Researcher: The target is a bacterial N-acetylmuramoyl-L-alanine amidase: MAAYARRHYGLTTYRLQSPQVIVEHYTVTSTARAAWNTFAPDVADPELHELPGTCAHFLIDRDGTIFSLVSLRIMCRHTVGLNYTALGIEHVGFSDAQVMSNARQLRSSLQLTNWLRCRHRISLKDVIGHNESRSSPHHHELVPSLRNQTHADMQHATMRRYRAMLTRHAGC

The starting minibinder is: MKYSSKEIELKDGRKVIVAFLYDNGKPTFFIIGLPEEIEDKEDIFIIDGLPFIAKAVDSEEEAKEAIEEAKEKLEELDKKK

Predicted structure:
């Protein structure tokens, strides 16, 4: 992780000291176990061929169960350009719609996200989907070929709805 | 938001910390993990280690059910080889 932080962000540490962003993802798997098996091996990711492998801080199963996967004190590879300052939350599923229509999963997602953003003083505008990564003011990537990299999980239209739901949750 | 926590026992005899978040006197969220996984009991947001489990709930009945399920899932995660 330290070599990755130097290469992509110019940092000498892999510590996540003061996260500024929360990124919402879905796993493209049908089960939490399948997603866990994707994150557990430290092998080159199949898309970018980089080490360490991909990961997230949290994984939310379809029944609303939240698993903590990675310490909040360290970086996790989930979003090019933001890993140095972002917490990653994965949702078991294949689409924005599956996450947004699953009441138990969504309820846990909103509670976890509100808890984390209040704890770290992260504003609602910095709760984003992976697809919104390049438009974040915190986006920083030293590797030129990766500066335009993004993913479909989760889209701007979905995240507008998601952020509106967070506004309606109990405050900090 | 208010926190409260207590120690409970798994079927295999291990002790775990269960922490609750309340809104207007009603539990809305819980976290369960091993004592060594929770570094600061006054600020349970600083959790370092694996595994811990959390879940949103809407009632005391749902919370009781979810806690029993979480205990089982914690035991299953420890079987990772």
């Amino acid at each position: 992780m330290a070599a990755y932080a130097r290469r992509h962000y110019g940092l000498t540490t892999y510590r996540l000291q003061s996260p500024q962003v929360i990124v919402e993802h879905y796993t493209v798997t049908s089960t939490a176990r399948a997603a866990w098996n994707t994150f557990a091996p430290d092998v080159a990711d199949p898309e970018l061929h980089e080490l360490p492998g991909t990961c997230a801080h949290f994984l939310i199963d379809r029944d609303g169960t939240i698993f903590s996967l990675v310490s909040l004190r360290i970086m996790c590879r989930h979003t090019v350009g933001l890993n140095y300052t972002a917490l990653g939350i994965e949702h078991v599923g294949f689409s924005d719609a599956q996450v947004m229509s699953n009441a138990r999963q969504l309820r846990s997602s909103l509670q976890l996200t509100n808890w984390l953003r209040c704890r770290h003083r992260i504003s609602l505008k910095d709760v984003i989907g992976h697809n919104e990564s390049r438009s974040s003011p915190h986006h920083h990537e030293l590797v030129p070929s990766l500066r335009n990299q993004t993913h479909a999980d989760m889209q701007h239209a979905t995240m507008r709805r998601y952020r509106a739901m967070l506004t309606r949750h109990a405050g900090c | 938001m208010k926190y409260s926590s207590k120690e409970i026992e798994l079927k295999d005899g291990r002790k775990v910390i269960v922490a609750f978040l309340y809104d207007n006197g009603k539990p809305t969220f819980f976290i369960i993990g091993l004592p060594e996984e929770i570094e600061d009991k006054e600020d349970i947001f600083i959790i370092d280690g694996l595994p811990f489990i959390a879940k949103a709930v809407d009632s005391e009945e749902e919370a009781k059910e979810a806690i029993e399920e979480a205990k089982e899932k914690l035991e299953e995660l420890d079987k990772k080889k």

Where do they meet?

Modeller: The binder's fourth strand pairs with the target strand containing I66 and S68, while neighbouring binder residues cover a target helix bearing R107, W115 and R119. All structures and binding effects here are computed, not observed.

Researcher: The first candidate has binder substitutions D43E, I47T and I53A. Loop residue D43 forms a salt bridge with target R119, I47 grazes S71 and W115, and strand residue I53 rests against F67.

Modeller: It is a poorer predicted binder, with no reliable placement. Alanine may cover F67 too thinly, though the other substitutions could matter equally.

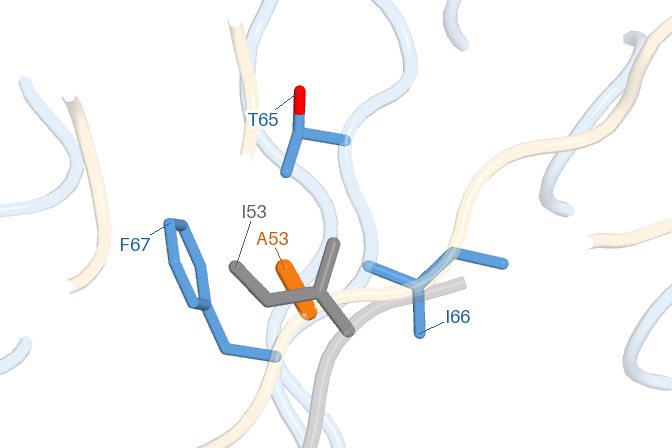
Binder I53A near target T65, I66 and F67, with the old side chain gray, the new one orange and target residues blue. The close-ups each come from a single predicted structure, whose polar contacts are dashed; the text goes by what most predictions agree on, which may be fewer bonds.

Researcher: And T28L, F52S and V57D? T28 and V57 skim target Q111 and R107 respectively. F52, in the pairing strand, contacts F58 and shares a backbone hydrogen bond with S68.

Modeller: This is a much poorer predicted binder, and its position is uncertain. Losing F52's aromatic ring is a plausible cause, but that substitution is not isolated.

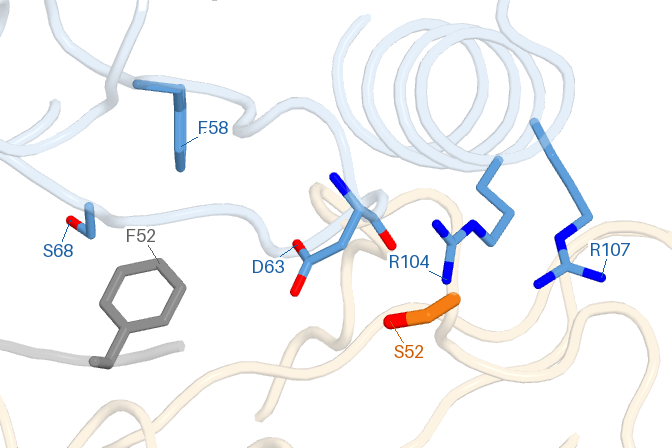
F52S, laid onto the earlier pose, near target F58 and S68.

Researcher: What about D23L alone? D23, in the second strand, has no steady target contact.

Modeller: That makes a poorer predicted binder, without a dependable pose. The contacts do not explain why.

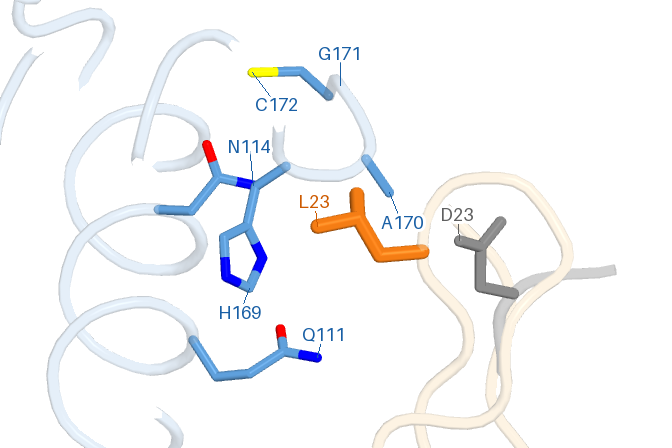
D23L, overlaid on the earlier pose, near target Q111, N114 and C172.

Researcher: Next are F45V, I46S, L50I and K55H. In the loop, F45 lies against target W115 and R119, I46 brushes R73 and R119, and L50 meets S68 and L69. Strand residue K55 hydrogen-bonds to D63's backbone and lies along G64 and T65.

Modeller: The candidate is a far poorer predicted binder that finds no convincing fit. Valine may cover W115 less well and histidine may not reach D63, but their effects cannot be separated.

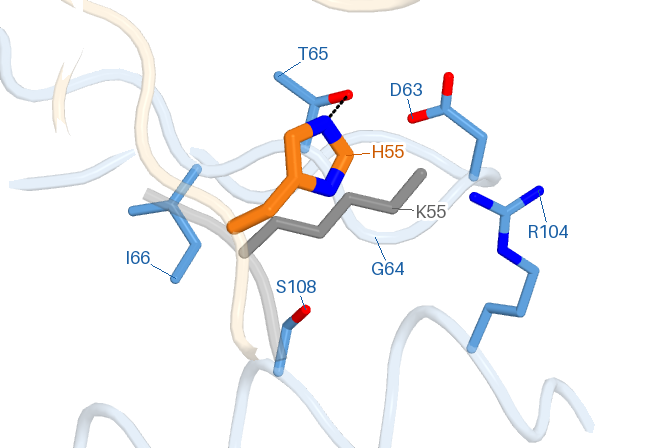
K55H beside target D63, G64 and T65.

Researcher: How about D23Y, E39Y, F45L and E62P? D23 lacks steady contacts and F45 covers target W115 and R119. Loop residue E39 forms a salt bridge with R73, as helix residue E62 does with R107.

Modeller: Together they give a much poorer predicted binder, with docking unresolved. Removing those acids sacrifices charge pairing, and proline could disturb the helix; either might contribute.

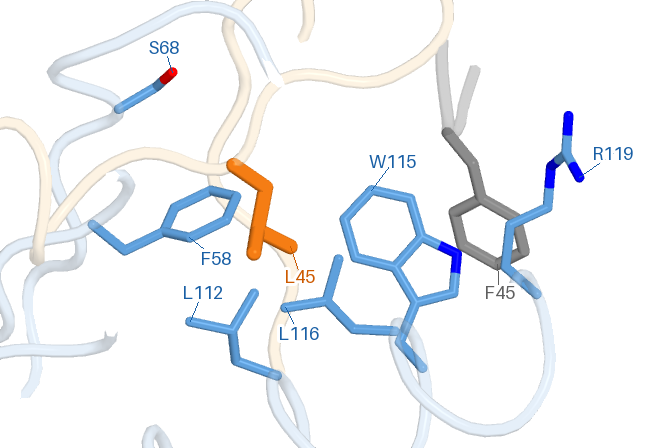
F45L, superimposed on the earlier pose, near target W115 and R119.

Researcher: And A56Q? A56, in the pairing strand, nestles against target R107, S108 and Q111, with its backbone hydrogen-bonding to R107 and S108.

Modeller: This alone yields a far poorer predicted binder, lacking a trustworthy pose. Glutamine is probably too large where the backbone approaches the target helix so closely.

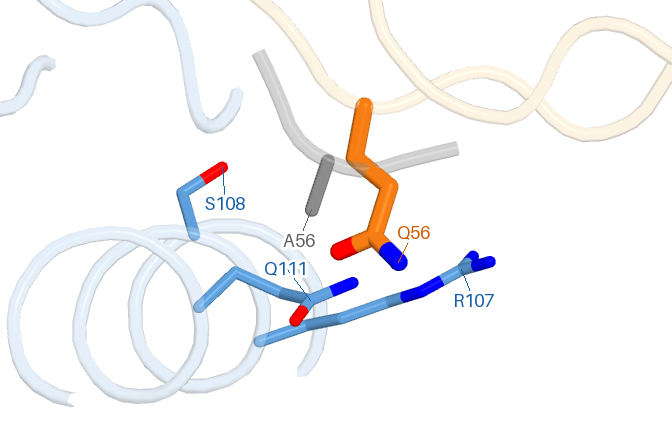
A56Q beside target R107, S108 and Q111.

Researcher: What does A54P do? A54 touches target I66, and their backbones hydrogen-bond.

Modeller: It produces a much poorer predicted binder with no settled placement. Proline has no amide hydrogen to donate and constrains the backbone, so it likely disrupts strand pairing.

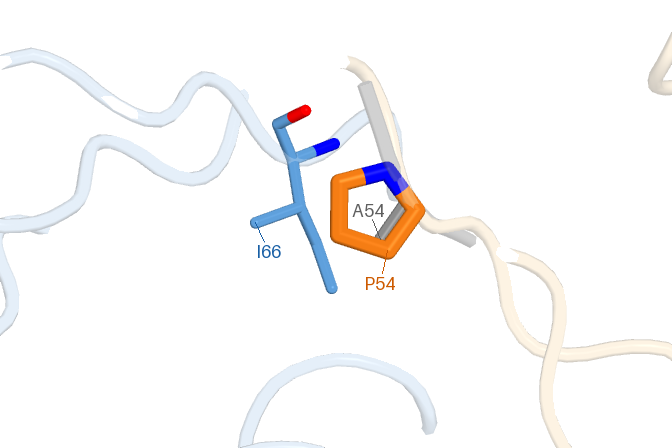
A54P beside target I66.

Researcher: Consider F29Y, I44R and E62N. F29, in the third strand, contacts target I66, Q111, L112 and W115. Loop residue I44 leans on W115, and E62 pairs with R107.

Modeller: The result is a far poorer predicted binder whose pose is unclear. Tyrosine's hydroxyl may suit that largely hydrophobic pocket badly, though the added positive charge and lost acid could also count.

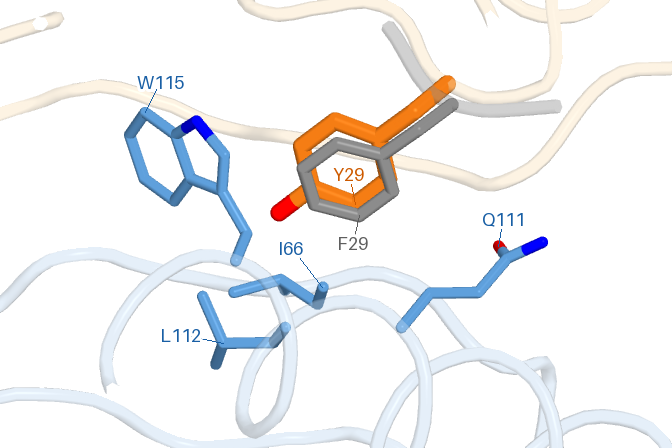
F29Y among target I66, Q111, L112 and W115.

Researcher: And L21P with K55M? L21, in the second strand, touches target W115, while K55 hydrogen-bonds to D63's backbone.

Modeller: This pair is a poorer predicted binder, with no assured fit. Proline may distort the strand, and methionine cannot replace lysine's side-chain hydrogen bond. The starting design remains the running best.

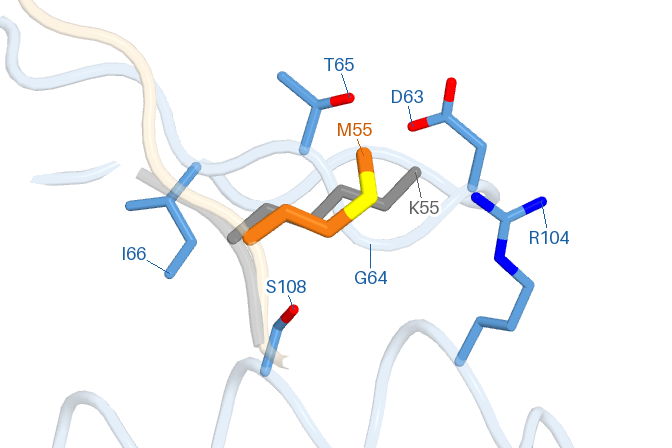
K55M near target D63, G64 and T65.

Researcher: What about P35K and K80M? Loop residue P35 has no steady target contact, and K80, at the helix end, rests on W36.

Modeller: That is a far better predicted binder and becomes the running best. K35 stays off the target and M80 keeps the W36 contact. Elsewhere, binder M1 meets C118, and F52's backbone gains a hydrogen bond to S68. Uncharged methionine may suit the tryptophan better, but P35K could share the credit.

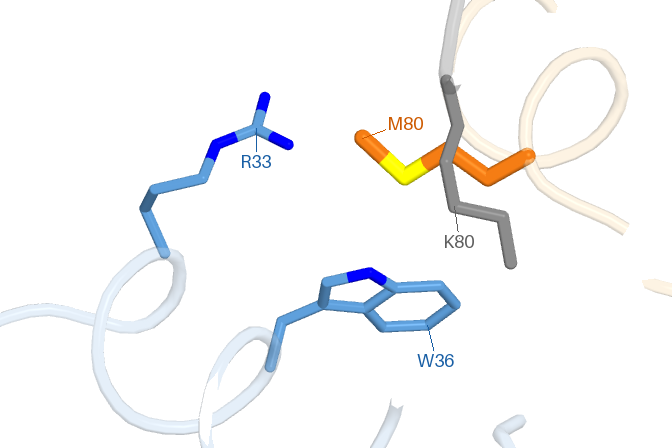
K80M beside target R33 and W36.

Researcher: From there, L50G? L50's backbone now hydrogen-bonds to target S68.

Modeller: It is a comparable predicted binder, so the running best keeps leucine. G50 only grazes S68, suggesting that this loop contact is dispensable.

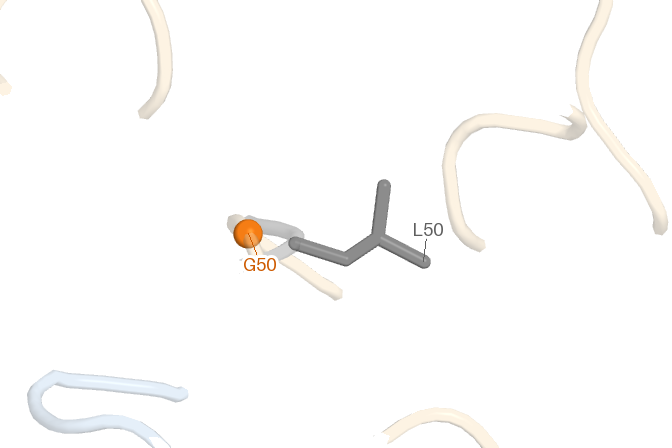
L50G, with no target residue close enough to draw.

Researcher: How about I31P, D48E, F52W and A54P? Strand residue I31 touches target W115, and loop residue D48 hydrogen-bonds to S71 and contacts R73. F52 meets F58 and pairs with S68, while A54 pairs with I66.

Modeller: This candidate is a much poorer predicted binder, without a credible pose. A54P, already damaging alone, may be explanation enough, so little can be concluded about the others.

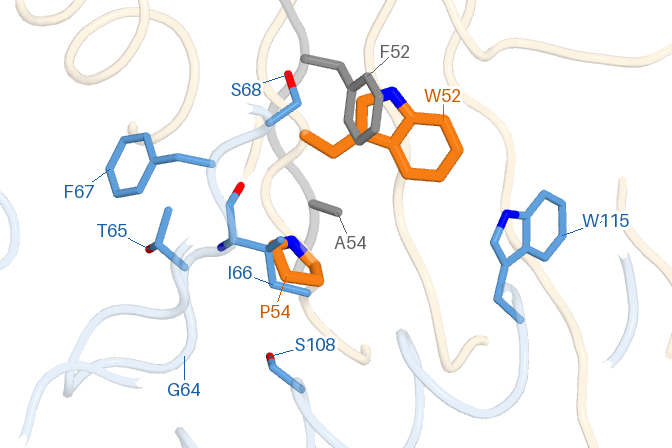
F52W and A54P, laid onto the earlier pose, near target I66, F67, S68 and W115.

Researcher: Next are A19K, F20E, I46K and D58Q. Strand residues A19 and F20 have no steady target contacts. I46 now rests against R119, and loop residue D58 forms a salt bridge with R107.

Modeller: These make a better predicted binder, the new running best. K19 and E20 remain off the target, K46 just brushes R119, and Q58 lies against R107 and hydrogen-bonds to it. Binder I47's backbone gains a hydrogen bond to R119 and L50 settles against S68 and V70, while M1 loses its hold on W115, C118 and C172. Neutral glutamine appears adequate beside R107, but no substitution can be credited individually.

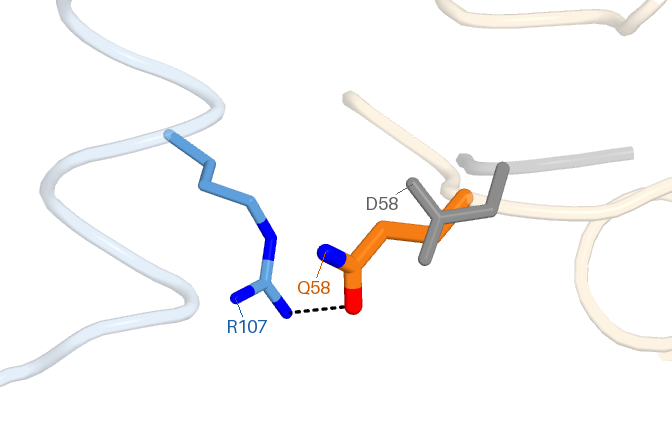
D58Q beside target R107.

Researcher: And I44E? I44's backbone currently hydrogen-bonds to target W115.

Modeller: It is a better predicted binder and is carried forward. E44 has no steady target contact, and F45's backbone now bonds to W115 instead. The loop may sit more comfortably with an acid facing solvent near this arginine-rich surface.

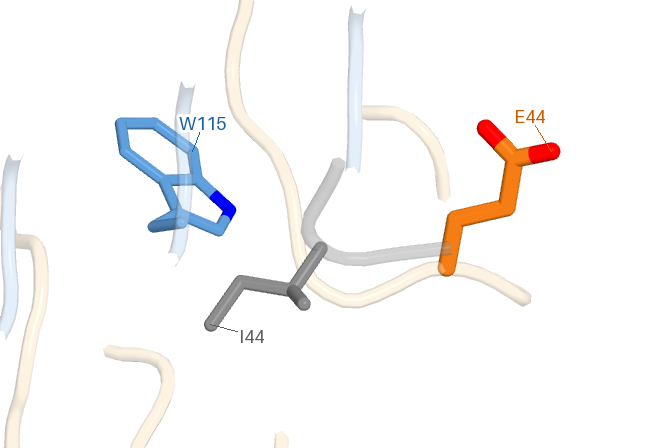
I44E near target W115.

Researcher: What about K46R, I53V and L77M? K46 sits near the like-charged target R119, I53 contacts F67, and helix residue L77 touches W36 and F67.

Modeller: The combination is a better predicted binder and becomes the running best. R46 lies against R119 despite their shared charge, V53 skims T65, I66 and F67, and M77 retains only F67. Binder K73 loses its salt bridge with D63 and hydrogen bond to T65. Arginines can stack, which might help, but the contacts do not clearly explain the gain.

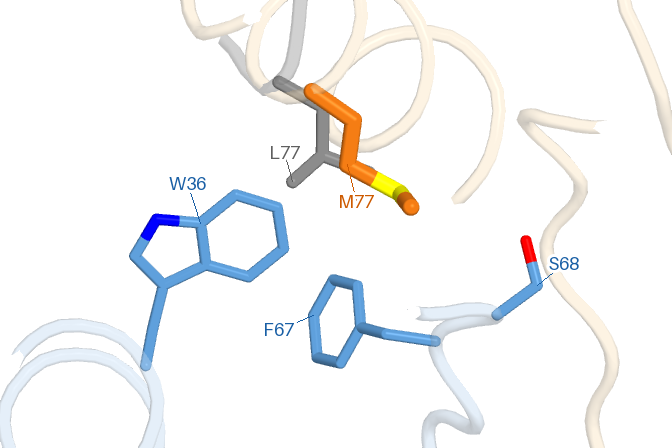
L77M near target W36, F67 and S68.

Researcher: Which design is best overall?

Modeller: That candidate, a far better predicted binder than the start, with a confidently modelled interface: MKYSSKEIELKDGRKVIVKELYDNGKPTFFIIGLKEEIEDKEDEFRIDGLPFVAKAVQSEEEAKEAIEEAKEKLEEMDKMK

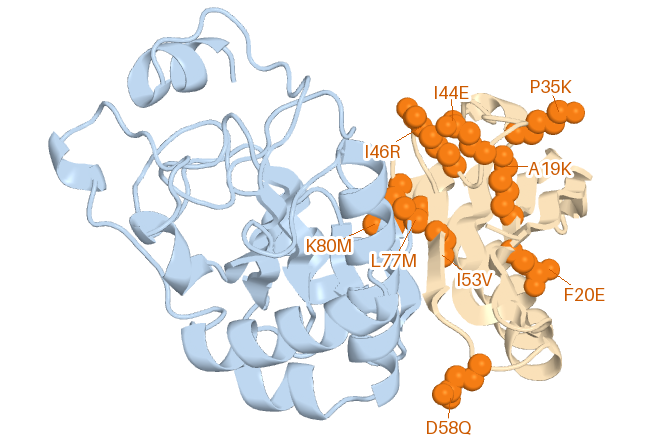
The final complex, with the target pale blue, the binder pale orange and side chains differing from the start as orange spheres.

Researcher: So what does this target want?

Modeller: The predictions favor an intact pairing strand, with binder F52 and A54 bonded to target S68 and I66, and a small residue at 56 against the target helix. The best design keeps hydrophobic F29, I31, F45 and F52 around target W115, and long, polar K55 reaching D63's backbone, though those side chains are never varied alone. Its M77 and M80 cover target F67 and W36, while Q58 and D48 provide polar partners for R107 and R119.

The predictions also prefer glutamate to isoleucine at binder position 44 and tolerate glycine at 50. They argue against proline at 54, glutamine's bulk at 56 and, for reasons the contacts leave open, leucine at 23.